Mutating an antibody against an archaeal heavy-metal-associated domain

The starting design was an antibody Fv modelled against a heavy-metal-associated domain-containing protein from Archaea. Its heavy-chain loops lay along a target helix, while its light-chain loops covered the end of that helix and the loop and strand beyond.

Target sequence: MKNVILKVEGMHCKSCEIILKEELENISGVVNVIPNHKKDIIELNFNGSNETLNVVRALIIKEGYKI

Starting design: VH: QVQLVQSGAEVKKPGSSVKVSCKASGYTFTHYSINWVRQAPGQGLEWMGRVNVLTGKTDYAEKFKKRVTITADKSTSTAYMELSSLRSEDTAVYYCARRNYDLNGLAYWGQGTLVTVSS VL: EIVLTQSPDFQSVTPKEKVTITCSANSAIFYLYWYQQKPDQSPKLWVHGTSKLASGVPSRFSGSGSGTDFTLTINSLEAEDAATYYCHHKYNSFWTFGGGTKVEIK

Co-folded model of the target and the binder:
Amino acid sequence: MKNVILKVEGMHCKSCEIILKEELENISGVVNVIPNHKKDIIELNFNGSNETLNVVRALIIKEGYKI
Amino acid sequence: QVQLVQSGAEVKKPGSSVKVSCKASGYTFTHYSINWVRQAPGQGLEWMGRVNVLTGKTDYAEKFKKRVTITADKSTSTAYMELSSLRSEDTAVYYCARRNYDLNGLAYWGQGTLVTVSS
Amino acid sequence: EIVLTQSPDFQSVTPKEKVTITCSANSAIFYLYWYQQKPDQSPKLWVHGTSKLASGVPSRFSGSGSGTDFTLTINSLEAEDAATYYCHHKYNSFWTFGGGTKVEIK
């Protein structure tokens, strides 16, 4: 189990946080995502590899957020 | 108290369509996708697809994607699943379900809607 | 695609005895969920994250496993535990269920 904090800009509302959490937690190897739009971060708990992190980052960018 | 209340049972003829509704209450409807899962009599569970209520984006299981349409109406807090070109093997109980925020499993389920397809 | 194979399809067990249900994936997966379903009821989330019991689930239940092999155990069967149990896996945006294991009281 790894824990990583990612800087994620562009989450401006609670709905944005919750939807992003749902989509990221559907990625294989992602256990839990704790977003905080007020701090522009997400906390990621996962069992995957660096490839899992690459998939996570790609999804965040695809959804229109800036890392 | 999260609730998902589904429309009533339906009897349909082969070749027709059915549209099942799922009325959500007790939470902000746009915060969670609505998933649809069916269960034929005496059989296991099959995930059919989901709609992201905020954006309208859908994801469908390959088996159903040519015949299923899942939608959401934000103004009524209601999701819909429409299955077309019905066959007898589509006889099943259809459930809507929503994830739990912390657990990512389907923690909230509608009561189920029996759809019977017979001639 | 991931296929989940549950075993056994059913078991009839004397009260207070141990029940073991297995779920095998056709390739390695990170997590497994378990659902309990009683006749004429909607499924209930029972175990998440392979081993974490959902709220209200009695401590006689436990989940374990990794890779391709996962287990749901009832240490001492109670009458209210008679139900069908389904394993469940999510992969990206697609979810699959095992075929189910029906547990009956002997």
């Amino acid at each position: 189990m790894k824990n990583v904090i990612l800087k994620v800009e562009g989450m401006h509302c609670k709905s944005c946080e919750i939807i992003l959490k749902e989509e990221l937690e559907n990625i294989s190897g992602v256990v839990n995502v704790i977003p905080n739009h007020k701090k522009d971060i997400i906390e990621l708990n996962f069992n995957g590899s660096n490839e899992t992190l690459n998939v996570v980052r790609a999804l965040i960018i695809k959804e229109g957020y800036k890392i | 108290q999260v609730q998902l209340v589904q429309s009533g049972a339906e009897v349909k003829k082969p070749g027709s369509s059915v549209k099942v509704s799922c009325k959500a209450s007790g939470y902000t409807f746009t915060h969670y996708s609505i998933n649809w899962v069916r269960q034929a009599p005496g059989q296991g569970l099959e995930w059919m697809g989901r709609v992201n209520v905020l954006t309208g984006k859908t994801d469908y299981a390959e088996k159903f994607k040519k015949r299923v349409t899942i939608t959401a109406d934000k103004s009524t807090s209601t999701a819909y699943m429409e299955l077309s070109s019905l066959r007898s093997e589509d006889t099943a109980v259809y459930y809507c379900a929503r994830r739990n925020y912390d657990l990512n499993g389907l923690a909230y389920w509608g009561q189920g809607t029996l759809v019977t397809v017979s001639s | 695609e991931i296929v989940l194979t549950q075993s056994p399809d059913f078991q009839s067990v004397t009260p207070k005895e141990k029940v073991t249900i297995t779920c095998s994936a056709n390739s390695a997966i990170f997590y497994l969920y378990w659902y309990q379903q009683k006749p004429d009821q909607s499924p209930k989330l029972w175990v998440h994250g392979t081993s974490k019991l959902a709220s209200g689930v009695p401590s006689r239940f436990s989940g374990s496993g990794s890779g391709t092999d996962f287990t749901l155990t009832i240490n001492s069967l109670e009458a209210e535990d008679a139900a069908t149990y389904y394993c469940h896996h999510k992969y990206n945006s697609f979810w699959t269920f095992g075929g189910g294991t029906k547990v009956e009281i002997k």

Residues are numbered sequentially along each chain. Heavy-chain His31, Tyr32, Leu54 and Tyr101 surrounded the target's exposed Ile18 and Ile19. Heavy-chain Ser33 hydrogen-bonded to target Glu22, and heavy-chain Arg99 formed a salt bridge with target Glu25. The light chain met the target mainly from Asn26 to Val31.

Every structure here, and every gain, loss or tie, was estimated by computation rather than measured. Each mutant was built on and compared with the best design so far, called the template.

Heavy-chain p.Leu54His + light-chain p.Asn92Gly + light-chain p.Ser93Ala increased predicted affinity and became the template. His54 lay against target Ile19, as leucine had. The pose shifted, and the backbone hydrogen bond to target Asn26 passed from light-chain position 92 to Ala93, leaving Gly92 only grazing the target. Heavy-chain Asn104 gained a hydrogen bond to target Asn32. This comparison could not apportion the credit among the mutations.

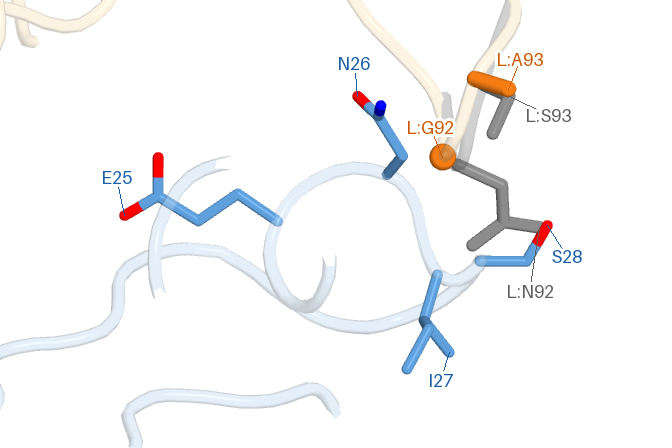
Light-chain p.Asn92Gly + p.Ser93Ala by target Glu25 to Ser28, with the old binder laid onto the new pose, old side chains gray, new ones orange and target residues blue. Here and below, any dashes link polar atoms that lie close in one sampled model; some don't hold up in repeat predictions, and the text doesn't count them.

Heavy-chain p.Arg50Asn + heavy-chain p.Asn104Thr + light-chain p.Lys90Ile ranked far worse and could not be placed reliably on the target. In the template, Asn104 hydrogen-bonded to target Glu25 and Asn32, Lys90 bonded to the Glu25 backbone, and Arg50 brushed target Asn26. Disturbing this polar network and removing positive charge near an acidic helix may both have hurt.

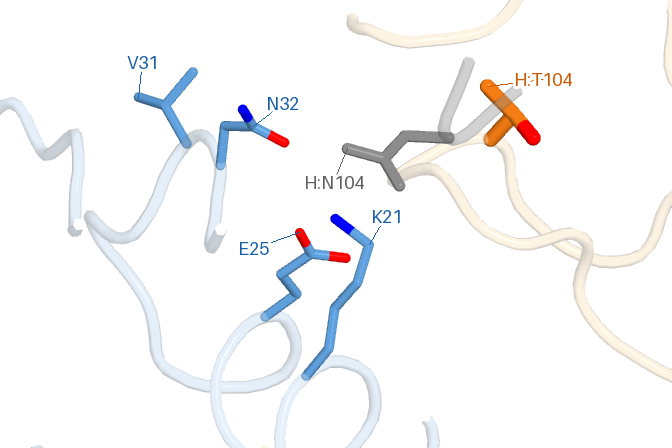
Heavy-chain p.Asn104Thr with target Lys21, Glu25, Val31 and Asn32.

The reversion light-chain p.Ala93Ser was predicted to be harmful, and its pose was uncertain. Ala93 bonded to target Asn26 through its backbone, which serine could also do in principle. The added hydroxyl may have disfavored the loop shape needed for that bond.

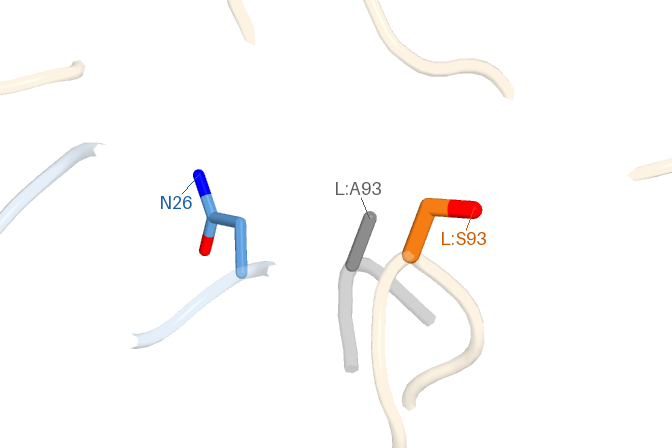
Light-chain p.Ala93Ser by target Asn26, with the mutant laid onto the earlier pose.

Heavy-chain p.Tyr101Phe scored far below the template and yielded no dependable pose. Tyr101, in CDR-H3, had rested against target Ile18 and Lys21. Phenylalanine keeps the ring, so the hydroxyl appeared important, although the contacts did not show why.

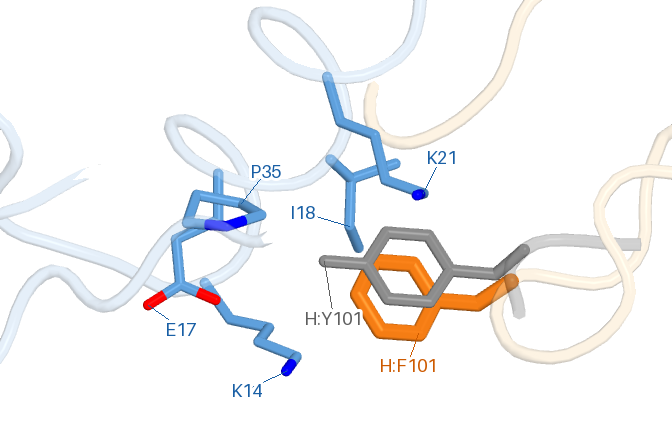
Heavy-chain p.Tyr101Phe with target Lys14, Glu17, Ile18, Lys21 and Pro35.

With heavy-chain p.Thr55Phe, predicted affinity increased, and the mutation was kept. Threonine in CDR-H2 had scarcely reached target Glu23, whereas phenylalanine lay against Ile19, Glu23 and Glu63. The larger ring probably covered unused surface, since even glutamate offers nonpolar carbons beneath its charged tip. Heavy-chain Asn104 also gained a hydrogen bond to target Lys21.

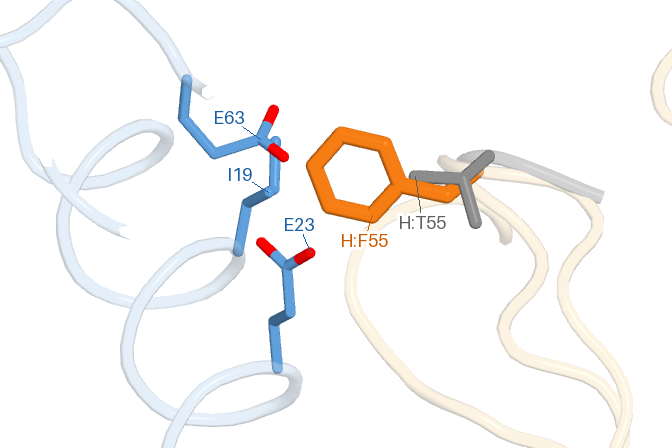
Heavy-chain p.Thr55Phe with target Ile19, Glu23 and Glu63.

Light-chain p.Tyr91Thr was predicted to be harmless but brought no gain, so the template stayed. Tyrosine had only skimmed target Ser28, and threonine made no lasting contact, suggesting that this ring contributed little.

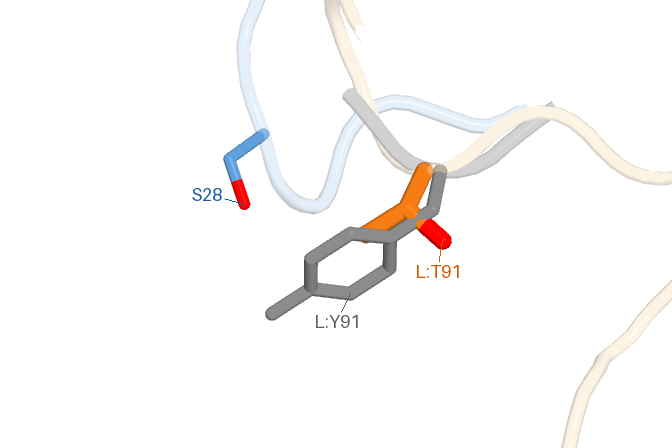
Light-chain p.Tyr91Thr with target Ser28.

Heavy-chain p.Asn52Ser scored above the template and replaced it. Asparagine had made only glancing contact with target Glu22 and Glu23, while serine hydrogen-bonded to Glu23. The shorter side chain may have placed a donor at a better distance from the carboxylate.

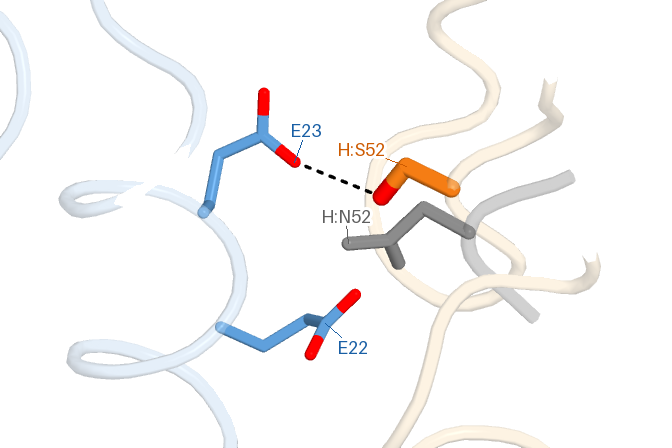
Heavy-chain p.Asn52Ser with target Glu22 and Glu23.

Restoring asparagine through light-chain p.Gly92Asn decreased predicted affinity. The side chain leaned on target Ser28, more closely than glycine had, but heavy-chain Arg50 lost contact with target Asn26. Glycine's small size or backbone freedom may have let CDR-L3 sit better, so added contact was no guarantee of improvement.

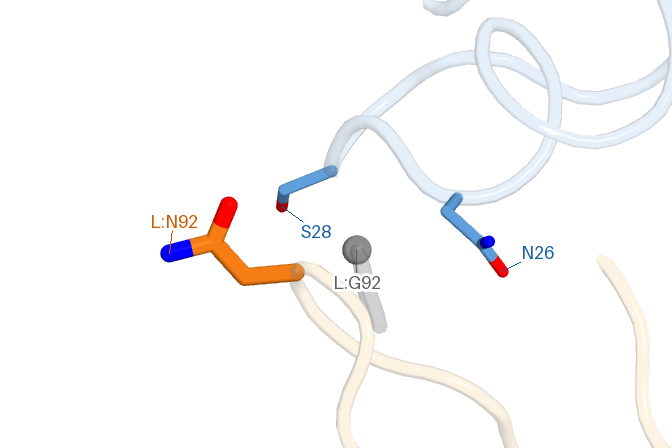
Light-chain p.Gly92Asn by target Asn26 and Ser28, with the old binder laid onto the new pose.

Light-chain p.Phe30Leu ranked level with the template and was not adopted. Both side chains lay against target Met1 and Val31, a greasy patch that apparently did not require an aromatic partner.

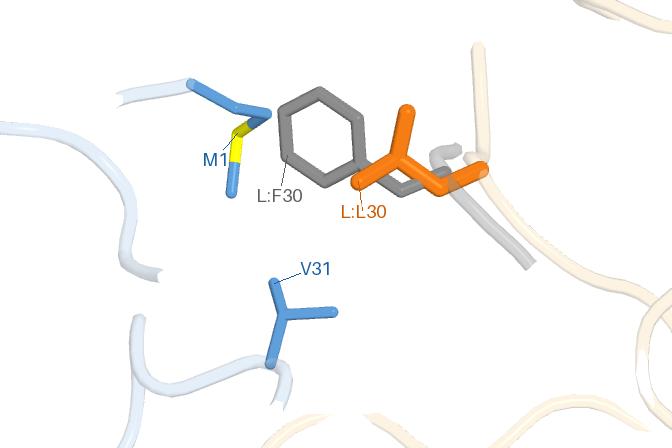
Light-chain p.Phe30Leu with target Met1 and Val31.

Heavy-chain p.Lys57His likewise left predicted affinity about unchanged, and lysine stayed. It had no persistent target contact in this template, and histidine merely grazed target Glu23, so little was at stake.

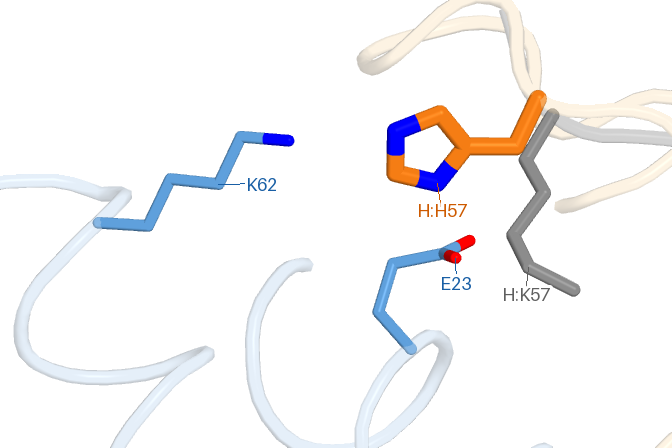
Heavy-chain p.Lys57His with target Glu23 and Lys62.

Heavy-chain p.His31Arg + light-chain p.Tyr91Thr + light-chain p.Gly92Ser ranked worse. Arg31 hydrogen-bonded to target Ser15 and kept histidine's contact with Ile18, but not with Ile19. Thr91 made a backbone bond to target Gly29 and Ser92 met target Ser28, while the backbone bond from light-chain Ala93 to target Asn26 disappeared. Because Thr91 alone had been neutral on an earlier template, suspicion fell on the other two mutations.

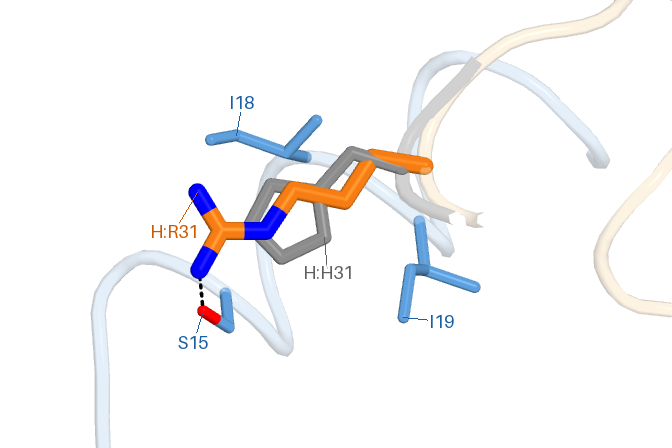
Heavy-chain p.His31Arg with target Ser15, Ile18 and Ile19.

For heavy-chain p.His31Tyr + p.Phe55Tyr + p.Asn104Lys, predicted affinity decreased sharply. Tyr31 preserved histidine's contacts, and Tyr55 added contact with target Lys62 and a hydrogen bond to Glu63. Lys104 still bonded to target Asn32 and lay against Glu25, but lost asparagine's bond to Lys21. Placing a positive charge near that target lysine was a plausible cause, though no mutation was isolated.

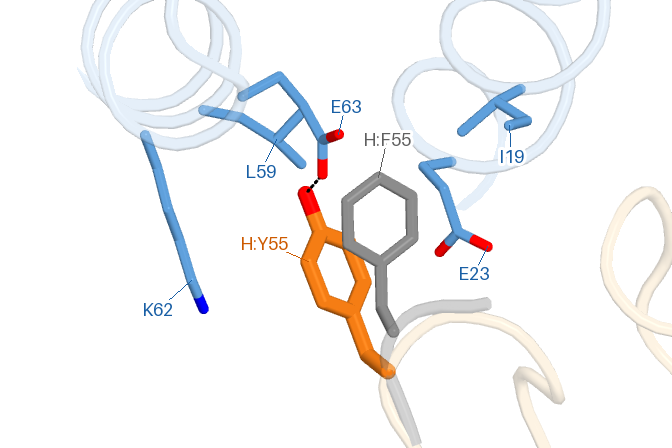
Heavy-chain p.Phe55Tyr with target Ile19, Glu23, Leu59, Lys62 and Glu63.

Heavy-chain p.Arg99Phe was predicted to be very harmful, and no trustworthy pose emerged. Despite the like charge of target Lys21 nearby, this CDR-H3 arginine had formed salt bridges with target Glu22 and Glu25. Phenylalanine would presumably cover those carboxylates without compensating their charge.

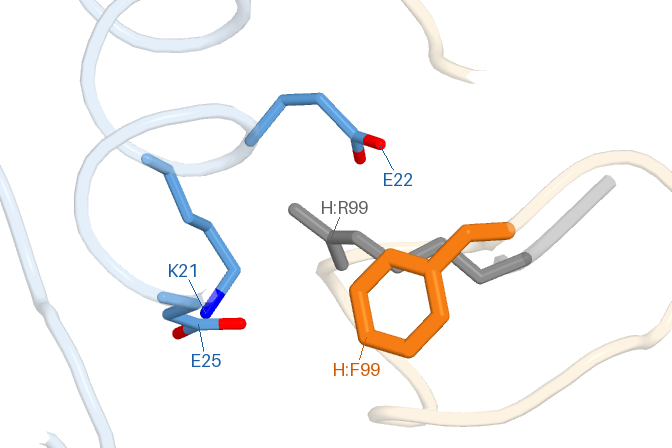
Heavy-chain p.Arg99Phe by target Lys21, Glu22 and Glu25, with the mutant laid onto the earlier pose.

Light-chain p.Tyr31Gln scored about the same as the template, which was retained. Tyrosine's contact with target Val31 faded to a light touch with glutamine, so it was probably a minor part of the interface.

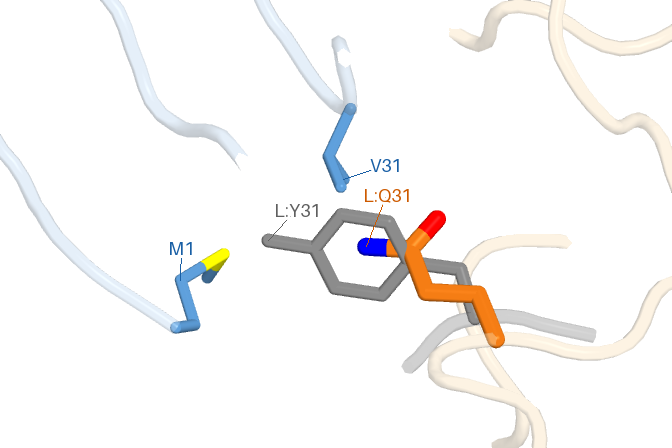
Light-chain p.Tyr31Gln with target Met1 and Val31.

Heavy-chain p.Tyr32Ala + heavy-chain p.Asn104Gln + light-chain p.Phe30Val was predicted to be neutral overall and was set aside. Ala32 gave up tyrosine's contact with target Ile18 and most of that with Glu22. Gln104 kept the bond to target Asn32 and traded the one to Lys21 for one to the Val31 backbone. Val30 still met target Met1 and Val31. Each change may have been tolerated, or gains and losses may have cancelled.

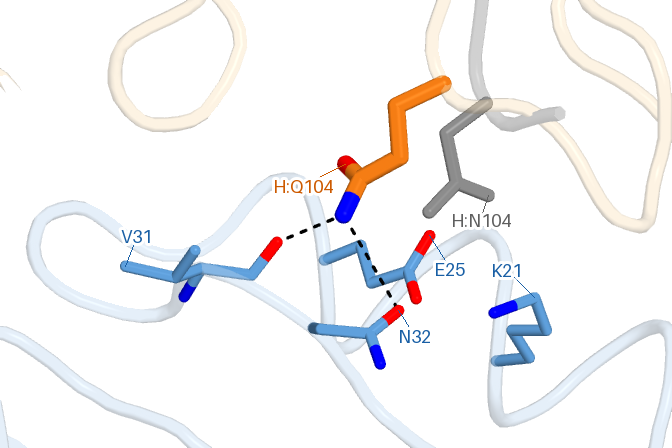
Heavy-chain p.Asn104Gln with target Lys21, Glu25, Val31 and Asn32.

Heavy-chain p.Thr30Ser made no real difference to the ranking, and threonine remained. Both residues hardly reached target Ile19, so the missing methyl group presumably had little to do.

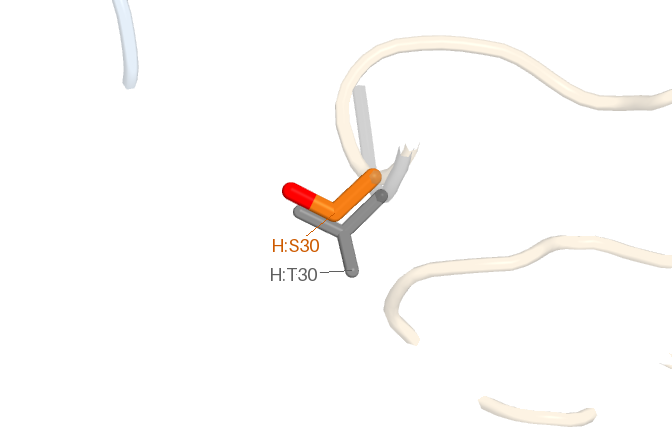
Heavy-chain p.Thr30Ser, with no target residue close enough to be drawn.

Heavy-chain p.His31Asp was predicted to be helpful and was adopted. Aspartate, in CDR-H1, hydrogen-bonded to target Ser15 and stayed against Ile18, while giving up Ile19. Arginine had made the same contacts in a poorer combined mutant, so contacts alone did not explain the gain. Negative charge may suit this end of the helix, near target Lys14, although no salt bridge was seen.

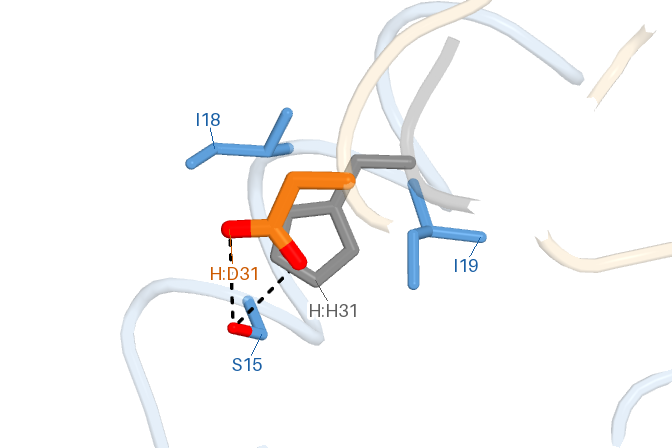
Heavy-chain p.His31Asp with target Ser15, Ile18 and Ile19.

That mutant was the best overall, ranking far above the start with a confidently predicted interface. It carried heavy-chain p.His31Asp + p.Asn52Ser + p.Leu54His + p.Thr55Phe and light-chain p.Asn92Gly + p.Ser93Ala. In its model, heavy-chain Lys57 formed a salt bridge with target Glu23, while the bond from heavy-chain Ser52 was no longer evident.

Final design: VH: QVQLVQSGAEVKKPGSSVKVSCKASGYTFTDYSINWVRQAPGQGLEWMGRVSVHFGKTDYAEKFKKRVTITADKSTSTAYMELSSLRSEDTAVYYCARRNYDLNGLAYWGQGTLVTVSS VL: EIVLTQSPDFQSVTPKEKVTITCSANSAIFYLYWYQQKPDQSPKLWVHGTSKLASGVPSRFSGSGSGTDFTLTINSLEAEDAATYYCHHKYGAFWTFGGGTKVEIK

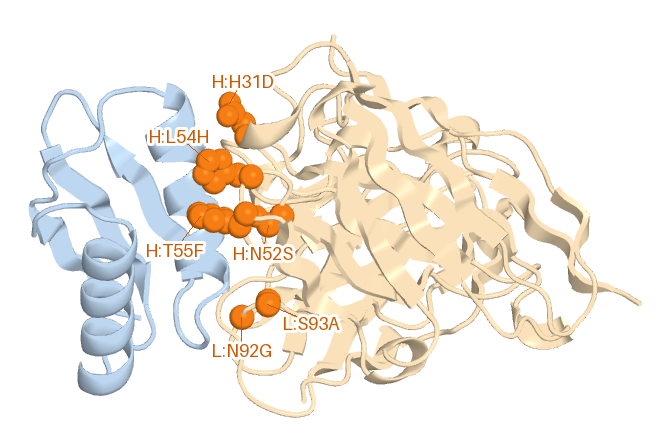
The final complex, with the target pale blue, the binder pale orange and side chains that differ from the start as orange spheres.

For this target, the predictions favored a binder anchored on the helix from Lys14 to Asn26. The key heavy-chain residues were Arg99, countering target Glu22 and Glu25, and Tyr101, hydroxyl included, against target Ile18 and Lys21. Heavy-chain Ser33 held target Glu22 in both the starting and final models. The heavy chain also did best with aspartate at 31 by target Ser15, a small polar residue at 52 near Glu23, and phenylalanine at 55 over Ile19, Glu23 and Glu63. A neutral amide at heavy-chain 104 appeared to suit target Asn32, though that position was never mutated alone.

In the light chain, the predictions favored Gly92 and Ala93, with a backbone bond to target Asn26, while positions 30, 31 and 91 tolerated smaller side chains. They argued against phenylalanine at heavy-chain 99 or 101, enlarging light-chain 92 or 93, and disturbing heavy-chain Arg50, heavy-chain Asn104 and light-chain Lys90 together.